Nanobody mutations against an Enterococcus plantarum single-stranded DNA-binding protein

The target is single-stranded DNA-binding protein from Enterococcus plantarum: MERGSLMNADNLVVLNGRLTKEVDLRYSQNGNAVAKFTVAVSRSRKEQDGSRKADFHNCIAFLKTAEIIADHFIKGSMIGIVGELQDNNYEKDGVKHYNKQIVVDTFGFRESRASSDN

The starting binder is a nanobody, numbered sequentially along its chain: QVQLQESGGGLVQAGGSLRLSCAASGSTSSIRRMGWYRQAPGKQRELVAVIFRRNINYADSVKGRFTISRDNAKNTVYLQMDSLRPEDTAVYYCNAKTSSGLDVLYWGQGTQVTVSS

This is the structural model for those sequences.
């Protein structure tokens, strides 16, 4: 886990879930990669009809982490994320939007072998 | 172990078009990312367009005017440049990356694009 940066013990997010869509990989003017993606995490509690609600968490990754995630994960892939929660507020057409995102520190594969065996 | 050769540069009038090509040779099966950068005299090299798997990215200054495409069978990436402006004048460099992350980057020699007003 230890890297060129310190994990913030006061702000730690761990997610295990599935990608909801293809990773949105973009590059800055200097060629630095940025990946945005959303992880769906099912709640543990069942609803009255037996279904489970899911929460959708916006994630952002940078540099080599961004490219590795975009290269190895597709829509529906399981992924494990360790990172921190940050504001992602913006204003568009005079309207303020108050959002959160998870800045990825590390990630892990959670996918079992290909389902073609099922 | 990857070699990149750009072609298609030249002199063109403002409003005109050019198509750049970049052919990759050598150990090309490992290429993950290809793209175009440019550097105008006295300026820093900047990203123009990149293609990584199914993701395509453009600099804001060229969106709607430039189109990147890739022919995997020929290991060639193209940059169609339409509605050219004098500020597009630069040396255009092809770039390739053979693995995810910060592994090996390969650069071409560059091709000059000059747009006269």
């Amino acid at each position: 886990m230890e890297r060129g940066s310190l994990m913030n013990a006061d702000n730690l997010v761990v997610l295990n879930g599935r990608l909801t869509k293809e990773v949105d990989l973009r590059y800055s003017q200097n060629g630095n990669a940025v990946a945005k993606f959303t992880v769906a995490v099912s709640r543990s509690r069942k609803e009255q009809d037996g279904s489970r609600k899911a929460d959708f968490h916006n994630c952002i990754a940078f540099l080599k982490t961004a490219e590795i995630i975009a290269d190895h994960f597709i829509k529906g892939s399981m992924i494990g994320i360790v990172g921190e929660l940050q504001d992602n507020n913006y204003e568009k057409d005079g309207v303020k939007h108050y959002n959160k995102q998870i800045v990825v520190d590390t990630f892990g594969f959670r996918e079992s072998r290909a389902s073609s065996d099922n | 172990q990857v070699q990149l050769q750009e072609s298609g540069g030249g002199l063109v009038q403002a409003g005109g078009s050019l198509r750049l090509s970049c052919a990759a040779s050598g150990s090309t099966s490992s290429i993950r990312r290809m793209g175009w950068y440019r550097q105008a005299p006295g300026k820093q090299r900047e990203l123009v367009a990149v293609i990584f798997r199914r993701n395509i990215n453009y600099a804001d200054s060229v969106k709607g005017r430039f189109t990147i495409s890739r022919d995997n069978a020929k290991n060639t990436v193209y940059l169609q440049m339409d509605s050219l402006r004098p500020e597009d004048t630069a040396v255009y460099y092809c770039n390739a990356k053979t693995s995810s992350g910060l592994d090996v980057l390969y650069w071409g020699q560059g091709t000059q694009v000059t747009v006269s007003s």

All structures and effects described here come from computer predictions, and none has been measured.

1. What does R32Q, in the binder's CDR1, do? The predicted effect is neutral, and the starting design stays. Arg32 forms a salt bridge with Asp71 on a helix of the target, which uncharged glutamine cannot do. The variant's pose is uncertain, but the result suggests that this bridge is dispensable in the starting design.

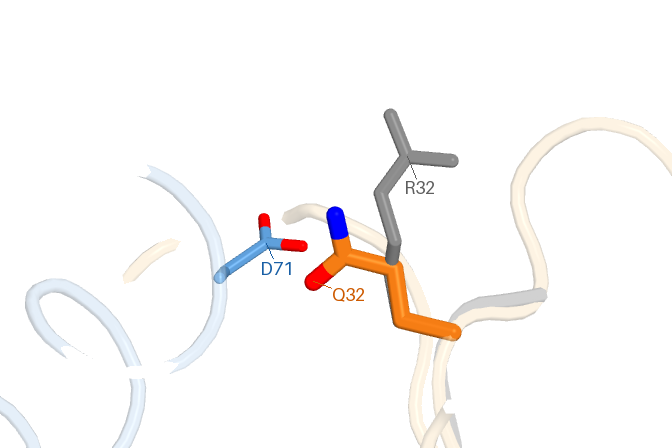
R32Q is overlaid on the earlier design's pose near target Asp71, with the old side chain gray, the new one orange and target residues blue. Throughout, dashed lines are the polar contacts of just the one model drawn; a bond that most other predictions lack is treated as absent in the text.

2. How does V50F, in CDR2, compare? This variant is expected to be a weaker binder and is dropped. Val50 rests against Tyr27 on a strand of the target. Phenylalanine is also hydrophobic but much larger, so it may crowd the tyrosine, although there is no reliable pose to confirm this.

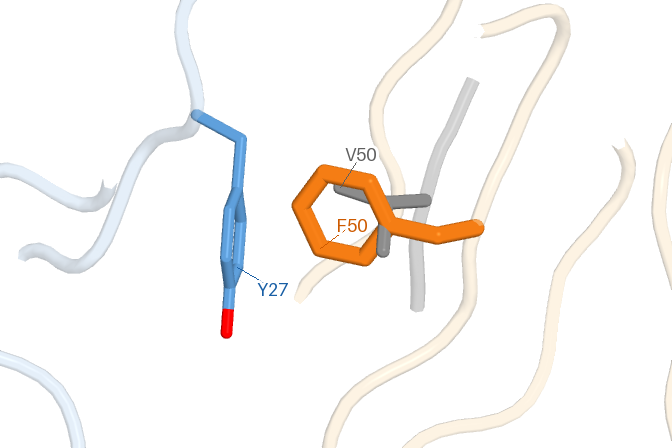
V50F is shown with target Tyr27.

3. What happens with N55S, also in CDR2? Predicted binding is about the same, and the mutation is not kept. Asn55 lies against the target's Leu25. Where serine would sit is unclear, but trading one small polar side chain for another seems to matter little here.

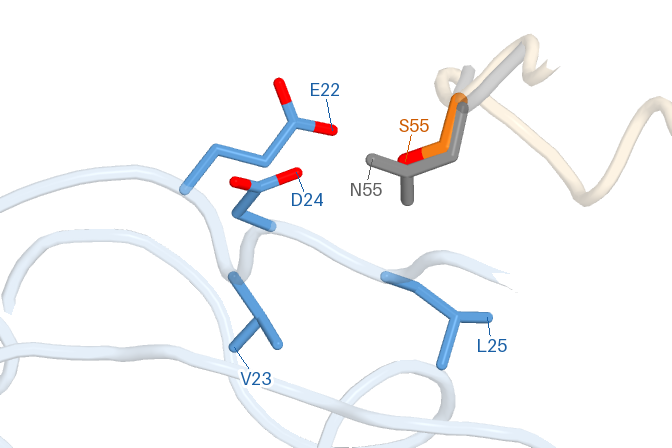
N55S is overlaid on the earlier design's pose beside target Glu22, Val23, Asp24 and Leu25.

4. Does S100K, in CDR3, make a difference? The predicted effect is negligible, so serine stays. Ser100 has no consistent contact with the target. Lysine adds length and a positive charge, but the variant cannot be placed with confidence, and nothing shows that it finds a partner.

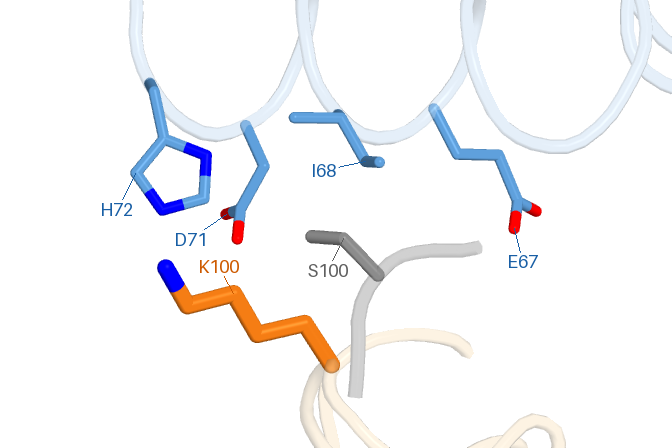
S100K is overlaid on the earlier design's pose near target Glu67, Ile68, Asp71 and His72.

5. What comes of reversing a CDR1 charge with R33E? The predicted effect is negative, and the variant is set aside. Arg33 leans on the target's Tyr27 and forms a salt bridge with its Glu67. The new pose is uncertain, but glutamate cannot make that bridge and would probably be repelled by Glu67.

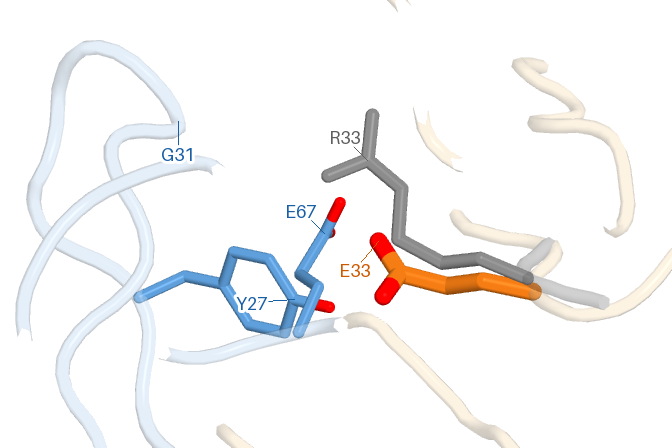
R33E is overlaid on the earlier design's pose with target Tyr27, Gly31 and Glu67.

6. How does the binder respond to K97P in CDR3? Its predicted binding hardly changes, and the starting design remains the best design so far. Lys97 also pairs with the target's Glu67. Proline removes the charge and restricts the backbone, and no dependable pose emerges. The lysine's salt bridge appears expendable, perhaps because the binder's Arg33 engages the same glutamate.

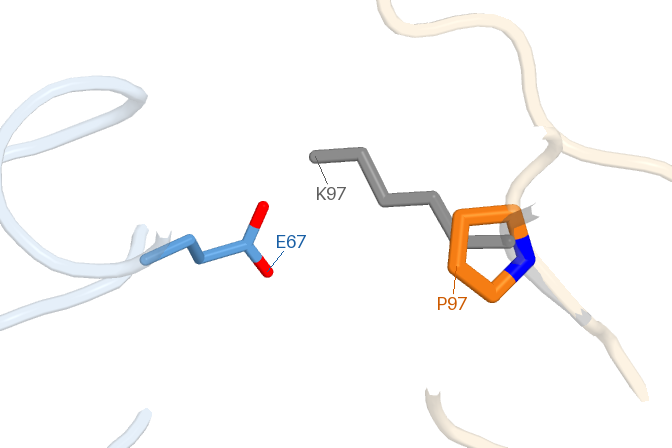
K97P is overlaid on the earlier design's pose near target Glu67.

7. What does N55R do in CDR2? The variant is expected to be a stronger binder and becomes the best design so far. Where asparagine touched only the target's Leu25, arginine lies along Glu22, Leu25 and Ala70. It forms a salt bridge with Glu22 and hydrogen bonds to the backbone of Val23 and Ala70, linking a target loop to the helix. In the binder's framework, Glu46 also gains contact with target Gln29. Since serine made no difference at position 55, the gain probably comes from arginine's reach, charge and hydrogen-bond donors.

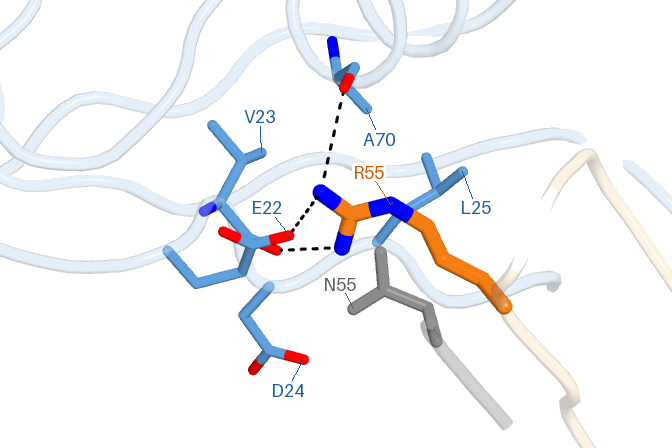
N55R is shown with target Glu22, Val23, Asp24, Leu25 and Ala70.

8. With Arg55 in place, how does F52Y in CDR2 fare? It is expected to be a weaker binder, so phenylalanine stays. Phe52 sits between the target's strand and helix, against Leu25, Glu67 and Asp71. Tyrosine adds only a hydroxyl, which may be hard to fit or costly to bury there. Without a trustworthy pose for the variant, this remains a guess.

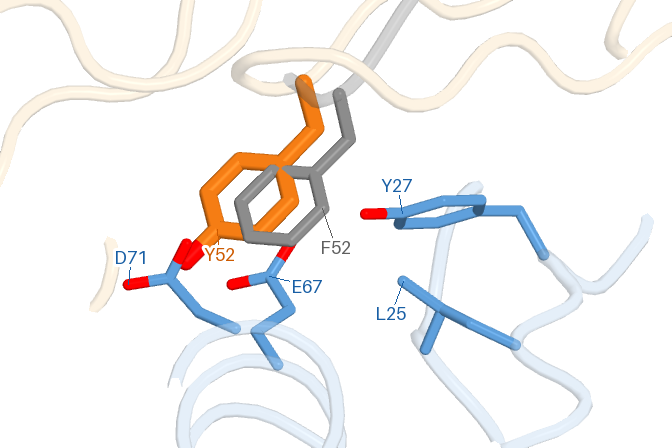
F52Y is shown with target Leu25, Tyr27, Glu67 and Asp71.

9. What is the effect of L105D, in CDR3? The predicted effect is positive, and the mutation joins N55R in the best design so far. Neither leucine nor aspartate makes a lasting contact with the target, and the only other change is that the binder's Asn57 stops touching target Arg26. The contacts do not explain the gain, though an indirect effect on the shape of CDR3 is possible.

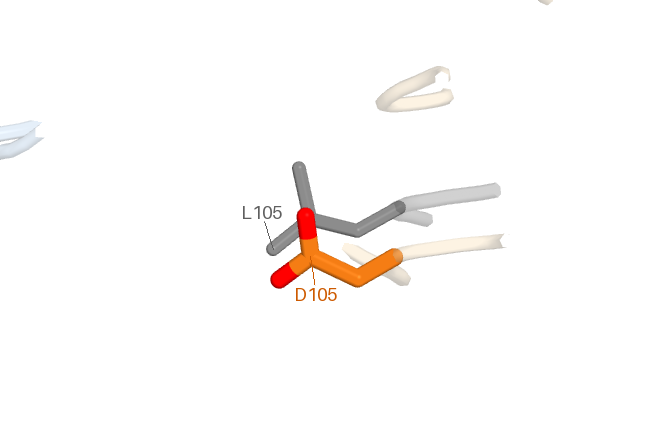
L105D is shown with no target residue close enough to be drawn.

10. How does F52W change the picture? This variant is expected to be a much weaker binder and is discarded. Tryptophan still touches the target's Leu25 and Asp71 but trades Glu67 for Ala70. Meanwhile the binder's Arg55 loses its hydrogen bond to the Ala70 backbone. The larger ring seems to fit poorly and to disturb its neighbor.

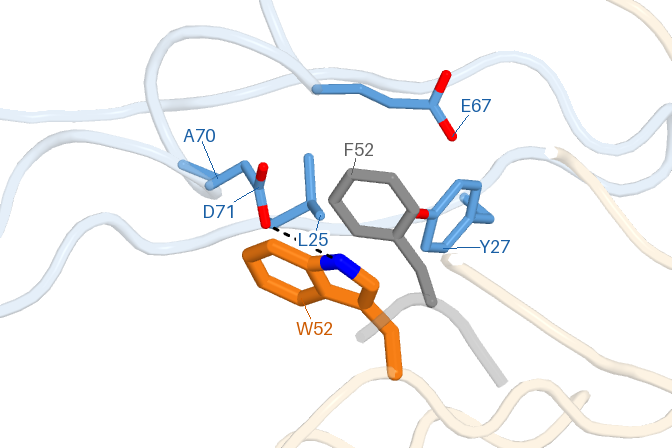
F52W is shown with target Leu25, Tyr27, Glu67, Ala70 and Asp71.

11. And a charge at the same position, F52K? The predicted effect is negative, so Phe52 again stays. In place of the ring's packing, lysine forms salt bridges with the target's Glu67 and Asp71 and a hydrogen bond to its Tyr27. The binder's Arg54 gains a hydrogen bond to the Asp71 backbone. However, its Arg53 loses both packing and a salt bridge with Asp71, its Asp103 leaves target Lys64, and its Arg32 comes close to that like-charged lysine. The new ion pairs may not repay the cost of stripping water from a charge and giving up nonpolar contact.

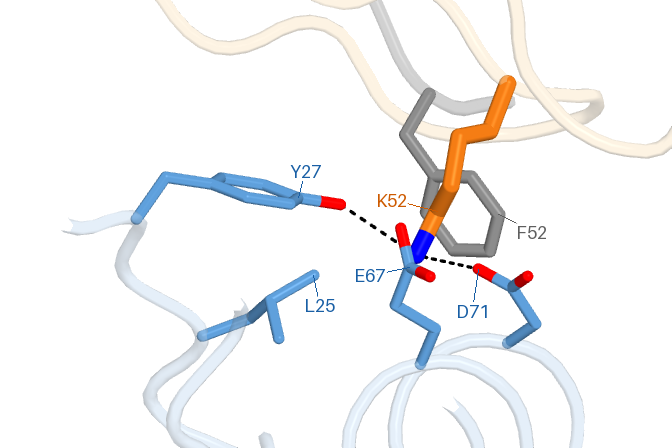
F52K is shown with target Leu25, Tyr27, Glu67 and Asp71.

12. What follows from V50I in CDR2? The variant is expected to bind about as well as the best design so far and is not carried forward. Isoleucine meets the target's Tyr27 as valine does, and the binder's Leu47 picks up contact with target Gln29. Taken with the phenylalanine result, this suggests room for one more carbon but not for an aromatic ring.

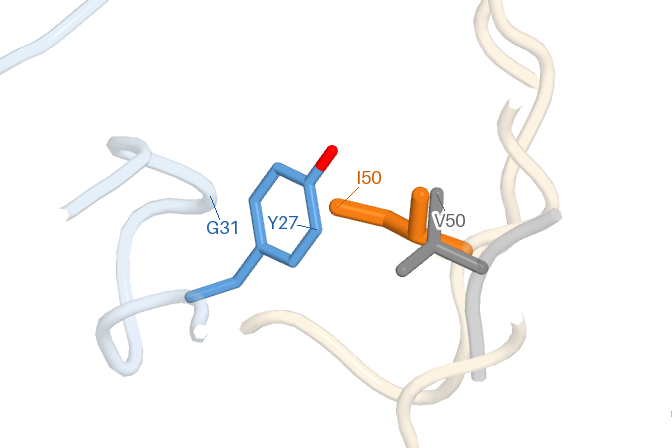
V50I is shown with target Tyr27 and Gly31.

13. What does R33Y do in CDR1? The predicted effect is strongly negative, and arginine is retained. At this stage Arg33 touches the target's Tyr27, donates a hydrogen bond to the backbone of Gly31 and pairs with Glu67. Tyrosine cannot supply the ion pair, and the variant has no well-defined pose. Since glutamate also lowers predicted binding, the position probably depends on arginine's positive charge and hydrogen bonding.

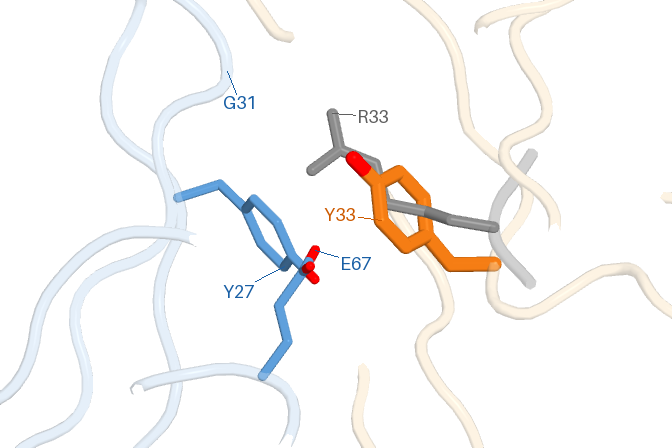
R33Y is shown with target Tyr27, Gly31 and Glu67.

14. How does F52L compare? It is expected to be a much stronger binder and becomes the best design so far. Leucine gives up phenylalanine's contact with the target's Leu25 but stays against Glu67 and Asp71. The binder's Arg53 exchanges its packing and salt bridge with Asp71 for a hydrogen bond from its own backbone to that residue. Its Arg32 now touches target Lys64 despite their like charges, and its Arg33 no longer rests on Tyr27. Given the results for tyrosine, tryptophan and lysine, a plausible reading is that a compact, nonpolar side chain lets CDR2 settle better against the helix.

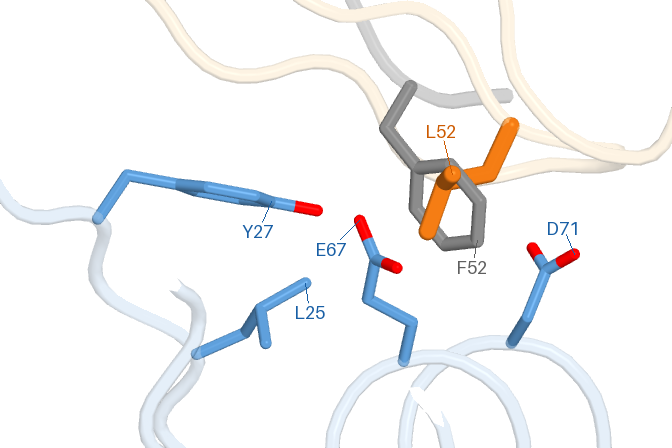
F52L is shown with target Leu25, Tyr27, Glu67 and Asp71.

15. With Leu52 in place, what does R32I do in CDR1? The predicted effect is negative, so the mutation is not adopted. Arg32 now lies against the target's Lys64 and forms a salt bridge with Glu67. Isoleucine removes the like-charge pairing and touches Lys64 and Ile68, but forfeits the bridge. Elsewhere, the binder's Arg33 loses its hydrogen bond to target Gly31, its Glu46 leaves Gln29, and its Arg55 leaves Leu25. Glutamine was tolerated in the starting design, so either arginine matters more in this pose or a branched hydrophobic residue suits the position poorly.

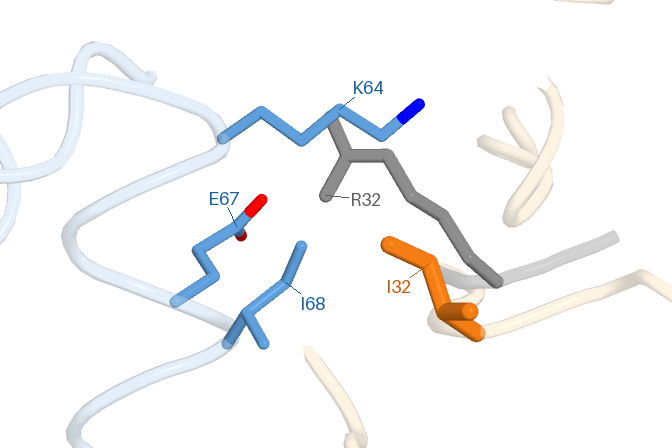
R32I is shown with target Lys64, Glu67 and Ile68.

16. Does N57G, in CDR2, alter anything? The predicted effect is neutral, and asparagine stays. Asn57 makes a hydrogen bond to the backbone of the target's Leu25 and lies against Tyr27. Glycine, with no side chain, only grazes Tyr27. Those asparagine contacts therefore seem to contribute little overall.

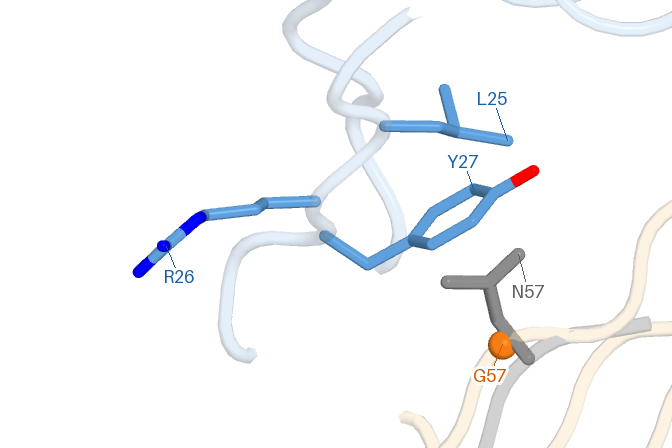
N57G is shown with target Leu25, Arg26 and Tyr27.

17. What about D103E, in CDR3? Predicted binding is essentially unchanged, and the variant is not kept. Asp103 sits against the target's Lys64, whereas the longer glutamate scarcely reaches a contact with it. The binder's Glu46 also loses touch with target Gln29. Both contacts appear to be minor.

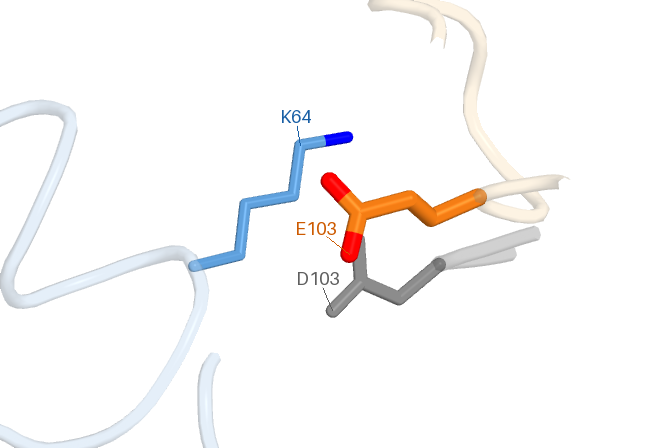
D103E is shown with target Lys64.

The best design overall carries F52L/N55R/L105D. It has a confidently modelled interface and is expected to be a much stronger binder than the starting design.

Its sequence is: QVQLQESGGGLVQAGGSLRLSCAASGSTSSIRRMGWYRQAPGKQRELVAVILRRRINYADSVKGRFTISRDNAKNTVYLQMDSLRPEDTAVYYCNAKTSSGLDVDYWGQGTQVTVSS

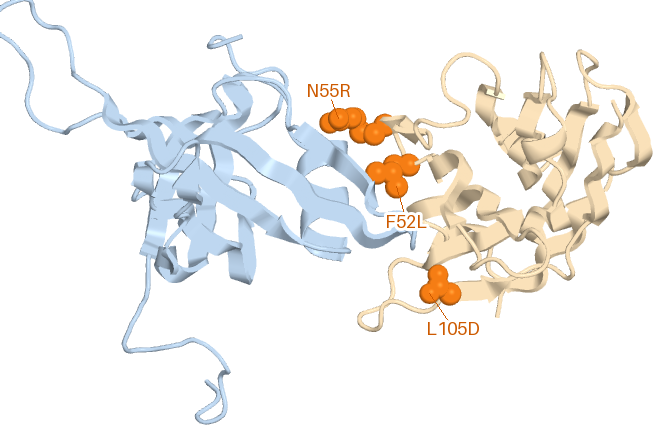
The final complex is shown with the target pale blue, the binder pale orange and the side chains that differ from the start as orange spheres.

What does this target want from a binder? The predictions favor a compact nonpolar side chain flanked by arginines, facing the acidic surface formed by the target's Glu22, Glu67 and Asp71. Leucine suits binder position 52, against Glu67 and Asp71. Arginine suits position 55, where it reaches Glu22 and the backbone of Val23 and Ala70, and position 33, where it reaches Glu67 and the backbone of Gly31. Valine or isoleucine fits position 50 against target Tyr27. Arg32 is preferred to isoleucine in the final pose, and Asp105 is favored for reasons the contacts do not reveal. The binder's Arg53 and Arg54 also hydrogen-bond around target Asp71, and its Leu47 meets Tyr27, Gln29 and Gly31, though none of those three binder positions was varied.

The predictions argue against aromatic rings or lysine at binder position 52, phenylalanine at 50, and glutamate or tyrosine at 33. They are indifferent to the mutations tried at 57, 97, 100 and 103. On this surface, how well a side chain fits appears to matter more than how many salt bridges it can form.